# Shaping a minibinder against the UPF0102 protein DHU65_04185

The binder covers a mixed surface on the UPF0102 protein DHU65_04185 from Bacillota: acidic loops, strands with aromatic side chains, one side of a helix and the end of the chain.

Target sequence: MNGKEADVQKKITGRAGEKAVADYIKSRKMNVLEKNYVTPFGEIDIIAEDDDYIVFIEVKTRSGDRYGAPSEAVDKTKRKHIVDSAKYYLKVTNSTESFTRFDVAEVFSDNGSYAVNYIEDAFYL

Starting binder, 69 residues: SEEERELRRRVRERVAAALRGGSADQVFVFRNLAARLVKKMKSSPRYAGLSDDEIIERAFRIVRAELAQ

The binder meets this surface with arginines on its first helix and a longer stretch of its second. All structures and outcomes here are computed from a model, so they are plausible but untested by experiment. Each design mutates the parent, meaning the best binder so far.

## 1. What does Arg31Met + Ala35Gly do?

The pair is predicted to boost binding, and this design becomes the parent. On the second helix, Met31 gives up arginine's hydrogen bond to the backbone of target Thr96 but still lies against Glu97 and Phe99. Gly35 trades alanine's contact with Phe99 for a backbone hydrogen bond to target Tyr53. The helix may settle closer, though neither mutation can be credited alone.

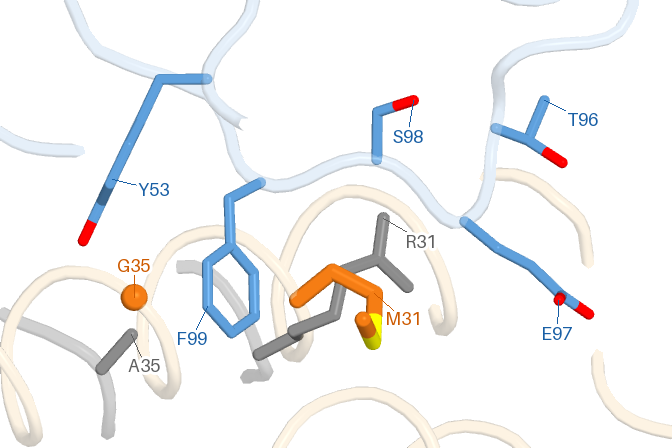
Arg31Met + Ala35Gly near target Tyr53, Thr96, Glu97 and Phe99, with old side chains gray, new ones orange and target residues blue. Only one of the repeated predictions is pictured each time, with dashes for its possible hydrogen bonds; only those that persist from model to model count as bonds in the text.

## 2. How does Phe28His fare?

It comes out behind in the prediction. The parent's Phe28, on the second helix, nestles among target Val83, Lys87, Leu90, Phe102 and Leu125. Histidine instead hydrogen-bonds to the target backbone at Thr96 and Ser98, which apparently does not repay the lost hydrophobic packing.

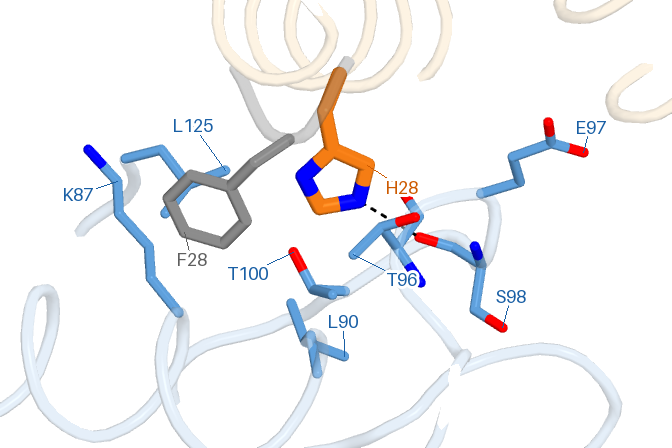
Phe28His with target Lys87, Leu90, Thr96 and Ser98.

## 3. What follows from Met31Trp?

Predicted binding is greatly diminished. Methionine rests against target Glu97 and Phe99, whereas the tryptophan design cannot be placed reliably. The rigid double ring may be too bulky here.

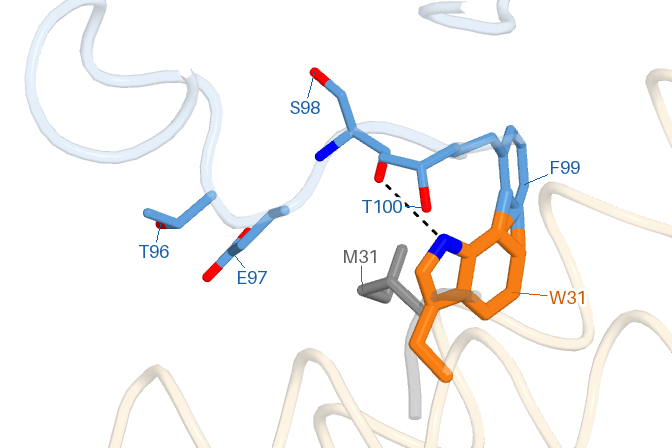
Met31Trp beside target Glu97 and Phe99.

## 4. What about Ser23Glu + Val27Ala + Asn32His?

The design comes out level in the prediction, so the parent stays. On the second helix, His32 keeps asparagine's hydrogen bonds to target Thr100 and adds packing with Phe102 and Tyr124, while the shorter Ala27 only grazes target Thr96 and Glu97. Gain and loss may cancel. Binder loop position 23 makes no lasting contact either way.

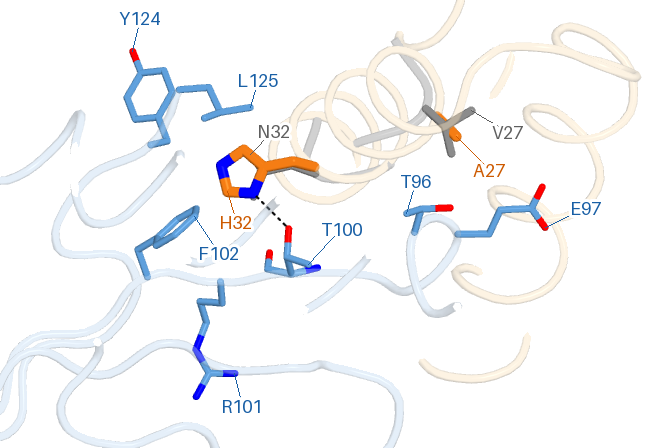
Asn32His and Val27Ala near target Thr96, Glu97, Thr100 and Tyr124.

## 5. What is the effect of Ala17Arg?

It is predicted to boost binding and is carried forward. Neither side chain at this first-helix position steadily touches the target, so the contacts leave the gain unexplained.

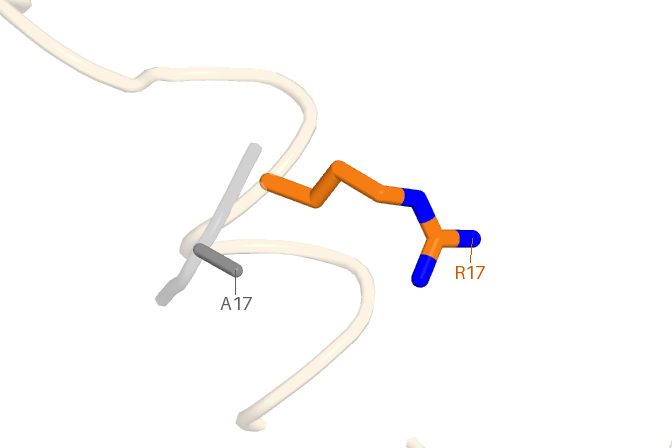
Ala17Arg, with no target residue close enough to draw.

## 6. Where does Arg12Pro + Phe28Leu + Asn32Glu land?

It lands far behind in the prediction, with no dependable bound arrangement. In the parent, Arg12 touches target Phe99, Phe28 fills the hydrophobic patch, and Asn32 hydrogen-bonds to target Thr100 and Leu125. Proline could disrupt the first helix, leucine offers less surface, and glutamate lacks asparagine's hydrogen-bond donor. Any of these could contribute.

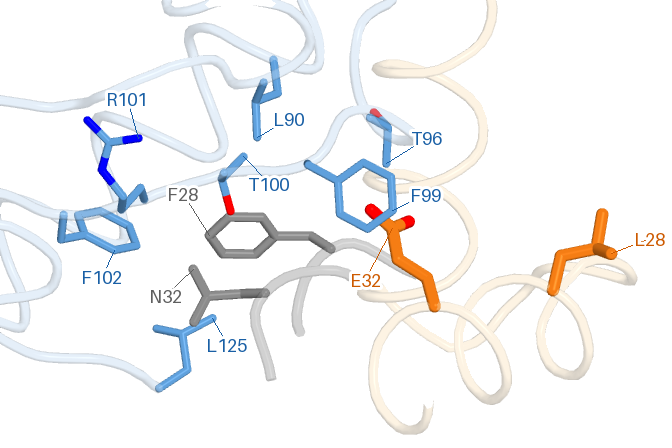
Phe28Leu and Asn32Glu laid onto the parent's pose, near target Leu90, Thr100 and Leu125.

## 7. How does Arg8Lys compare with the parent?

The mutation is predicted to diminish binding. From the first helix, Arg8 forms salt bridges with target Asp51 and Asp52. Lysine still touches target Tyr53 and Phe99 but makes neither bridge, suggesting that arginine's broad, forked tip matters beyond its charge.

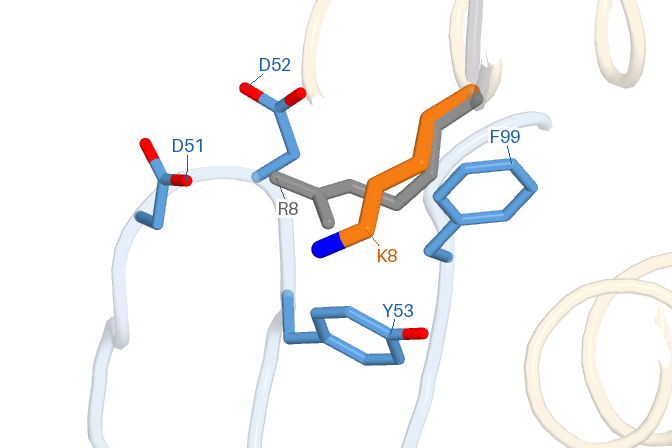
Arg8Lys with target Asp51, Asp52, Tyr53 and Phe99.

## 8. What happens with Arg8His + Phe28Tyr + Arg36Lys?

Predicted binding drops sharply, and the model finds no convincing placement. The mutations replace the arginine bridging target Asp51 and Asp52, add a hydroxyl at the hydrophobic patch, and alter the residue lying against target Asp121 and Tyr124. Their effects cannot be separated.

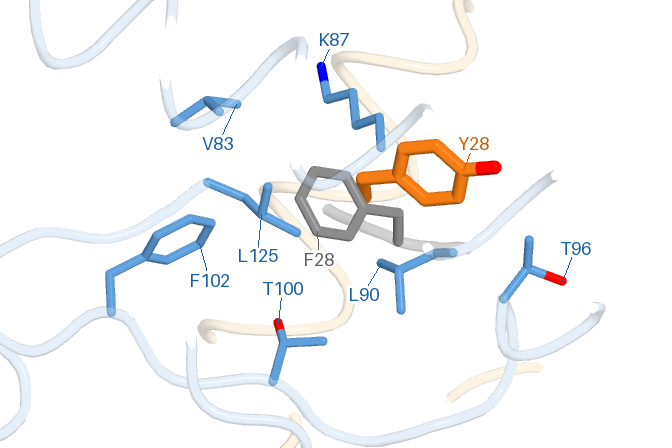
Phe28Tyr among target Val83, Leu90, Phe102 and Leu125.

## 9. What comes of Asp25Gln + Leu33Met?

This second-helix pair comes out behind in the prediction. Neutral Gln25 still touches target Lys87 but loses aspartate's salt bridge, and Met33 lets go of target Tyr124 and Leu125. Either loss could account for the result.

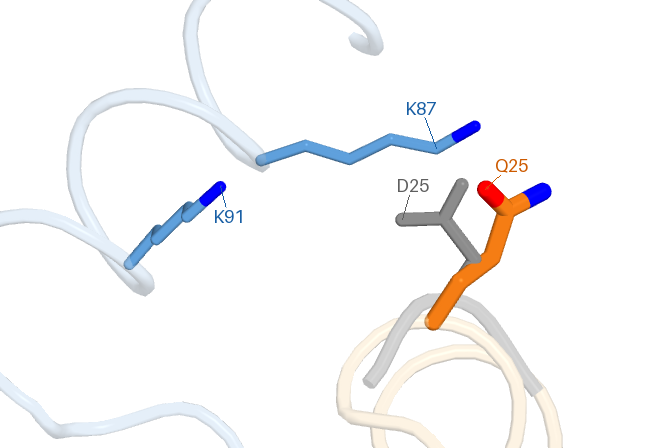
Asp25Gln near target Lys87 and Lys91.

## 10. How does Asn32His + Lys39Arg + Ile56Val turn out?

It is predicted to boost binding greatly and becomes the parent. His32 preserves the hydrogen bonds to target Thr100 and Leu125 while adding contact with Tyr124. Arg39 keeps the salt bridge to target Asp121, loses the one to Glu120 and now leans on Tyr53, still near the like-charged Arg101. Val56, on the third helix, has no steady contact.

Extra packing against the tyrosines may help, but no mutation is isolated, and Asn32His also appears in design 4, which only draws level.

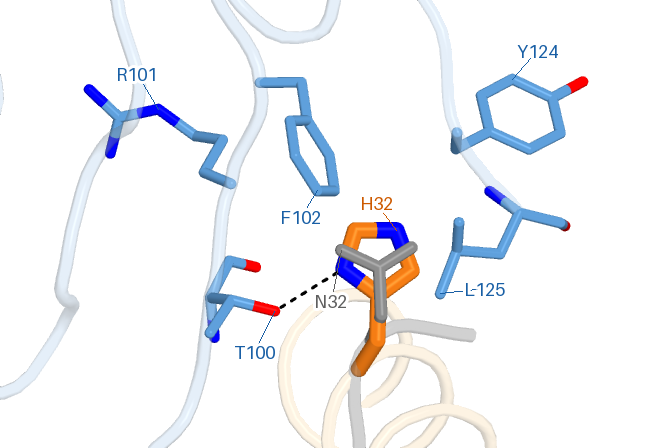
Asn32His with target Thr100, Phe102, Tyr124 and Leu125.

## 11. What does Arg14Gln + Leu19Arg + Val27Asn change?

It diminishes predicted binding. Asn27 replaces valine's packing on target Thr96 and Glu97 with hydrogen bonds. On the first helix, Gln14 picks up target Tyr124 and position 19 stays out of contact. The binder's Arg5 and Arg8 lose their salt bridges to target Asp51, which may outweigh the additions.

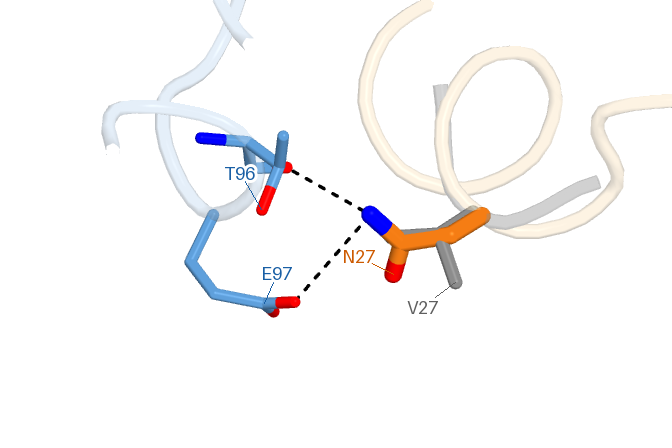
Val27Asn beside target Thr96 and Glu97.

## 12. And Gly21Asn + Ser23Glu + Val27Asn?

This design comes out far behind in the prediction. Asn27 again bonds to the backbone of target Thr96, and neither loop position holds the target before or after. Salt bridges from binder Arg20 to target Glu97 and from binder Asp25 to target Lys87 disappear, perhaps because the loop changes shape.

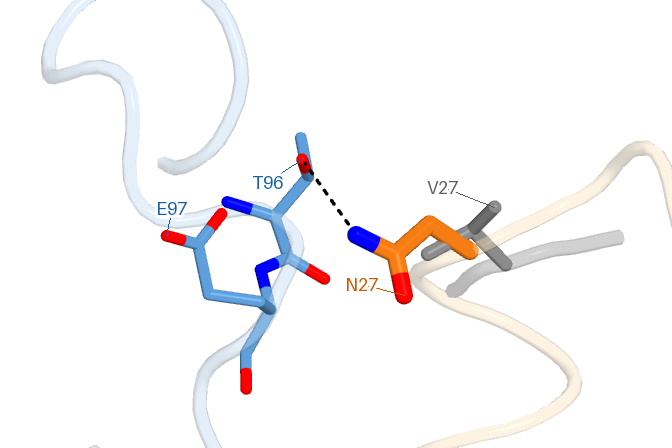
Val27Asn with target Thr96 and Glu97.

## 13. What does Arg14Gln do alone?

It is predicted to diminish binding. Neither residue has a stable target contact here, so the effect seems indirect: binder Arg20 loses its bridge to target Glu97, and binder Arg8 slips off target Tyr53.

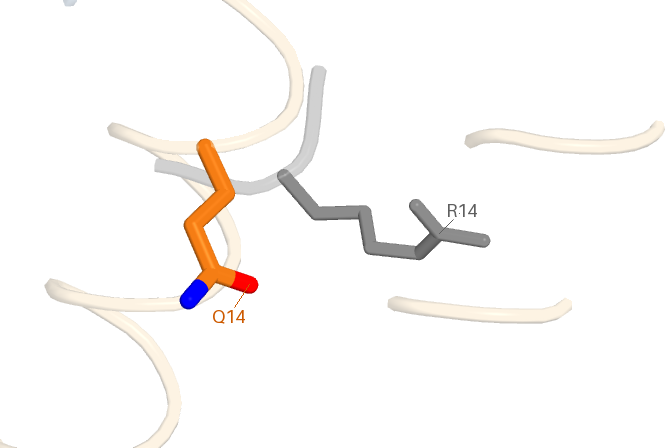
Arg14Gln with the parent laid onto the new pose and no target residue near enough to draw.

## 14. How does Arg12His + Phe28Tyr + Arg39Leu fare?

The prediction puts it far behind, without a trustworthy docking position. The replaced arginines form salt bridges with target Asp52 and Asp121, respectively, in the parent. Tyrosine's hydroxyl may suit the hydrophobic patch poorly, but as in design 8, other mutations cloud its role.

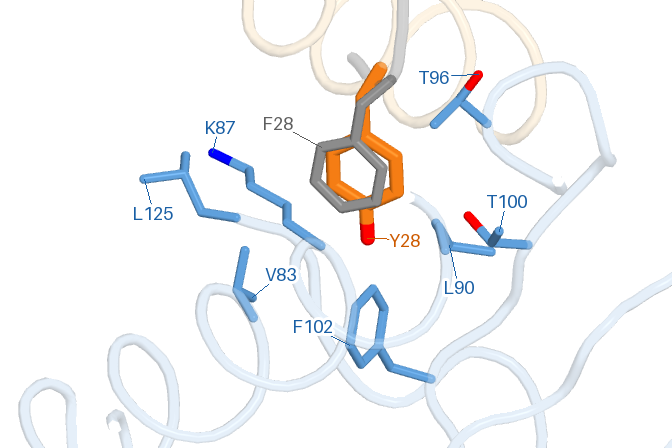
Phe28Tyr near target Val83, Lys87, Leu90 and Phe102.

## 15. What results from Arg5Gln + Ala16Ile?

These first-helix mutations are predicted to diminish binding. Gln5 reduces a salt bridge with target Asp51 to a hydrogen bond. Ile16 touches target Glu97 as alanine does, but the bridge from binder Arg20 to that glutamate is lost, possibly through crowding.

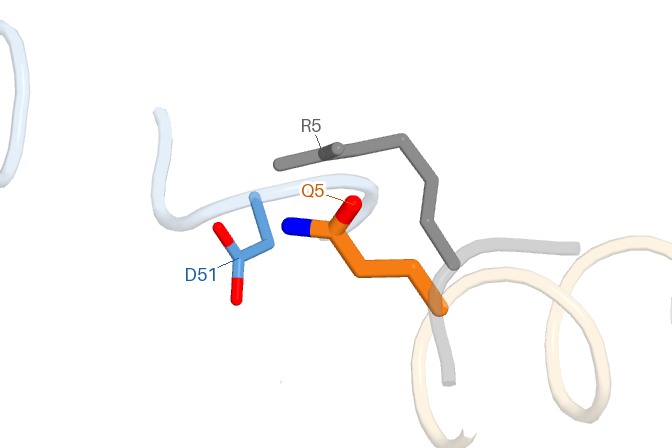
Arg5Gln beside target Asp51.

## 16. What about Ser23Glu by itself?

It comes out behind in the prediction. This loop position still has no steady partner, yet contacts shift elsewhere, including loss of the salt bridge between binder Arg8 and target Asp52. How the mutation causes this is unclear.

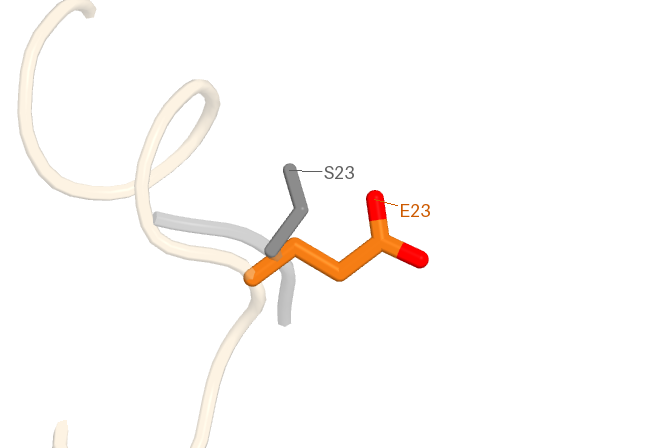
Ser23Glu, with no target residue in drawing range.

## 17. What is the effect of Arg46Ala?

Predicted binding is essentially unchanged, and the parent is kept. This fits a loop position where neither arginine nor alanine engages the target.

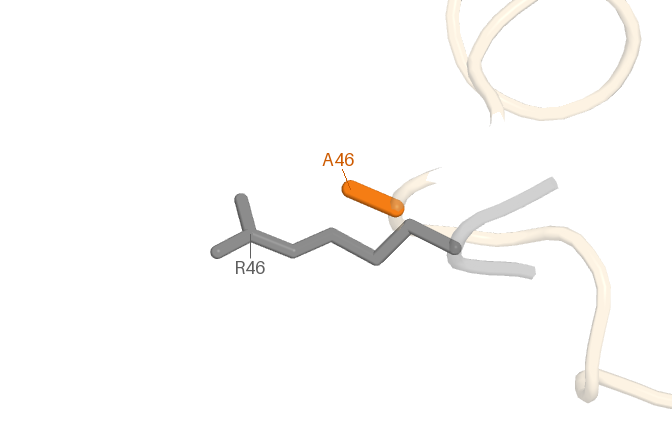
Arg46Ala, with no target residue near enough to show.

## 18. Where does Arg20His land?

It falls behind the parent in the prediction. Arg20 reaches from a binder loop to form a salt bridge with target Glu97. Histidine, shorter and mostly uncharged, makes no lasting contact, which probably explains the decline.

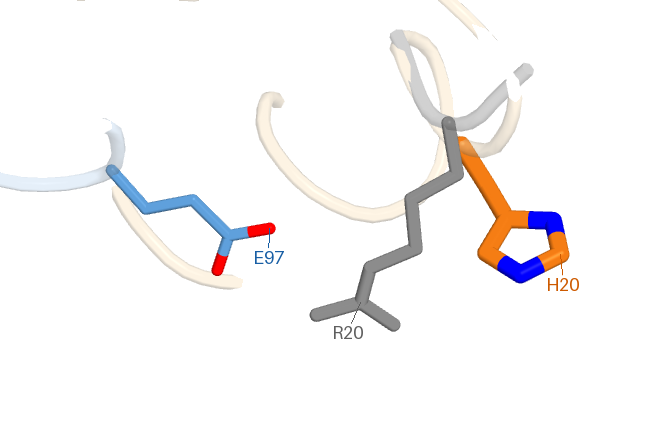
Arg20His near target Glu97.

## 19. How does Met31Leu compare?

It is predicted to diminish binding. Leucine touches target Glu97 and Phe99 just as methionine does, but the binder's Arg20 and Asp25 lose their salt bridges. The branched side chain may shift how the helix sits.

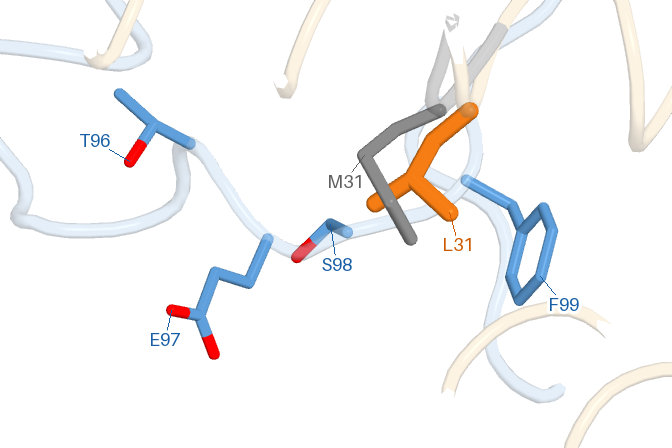
Met31Leu with target Thr96, Glu97 and Phe99.

## Which design leads overall?

Design 10 leads, far ahead of the starting binder in the prediction. It carries Ala17Arg + Arg31Met + Asn32His + Ala35Gly + Lys39Arg + Ile56Val.

Final sequence: SEEERELRRRVRERVARALRGGSADQVFVFMHLAGRLVRKMKSSPRYAGLSDDEIVERAFRIVRAELAQ

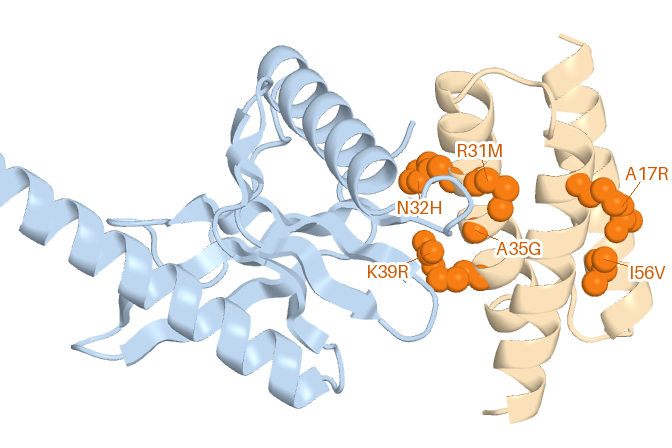
The final complex, with the target pale blue, the binder pale orange and side chains that differ from the start as orange spheres.

## What does this target want from a binder?

The predictions favor a closely fitted second helix. Binder Phe28 suits the hydrophobic patch around target Leu90 and Phe102, and flexible Met31 suits target Glu97 and Phe99 better than leucine or tryptophan does. The leading design also sets His32 against target Thr100 and Tyr124, Gly35 beside target Tyr53, and Arg39 at target Asp121, though these are supported only in combinations.

Around that core, the predictions favor salt bridges: binder Arg5, Arg8 and Arg12 with the target's Asp51 and Asp52 loop, binder Arg20 with target Glu97, and binder Asp25 with target Lys87. They argue against polar rings at binder position 28, shorter replacements for Arg8 or Arg20, and trading nonpolar packing for hydrogen bonds. Even binder positions without steady contacts, such as 14, 17 and 23, can move predicted binding and should not be assumed free to change.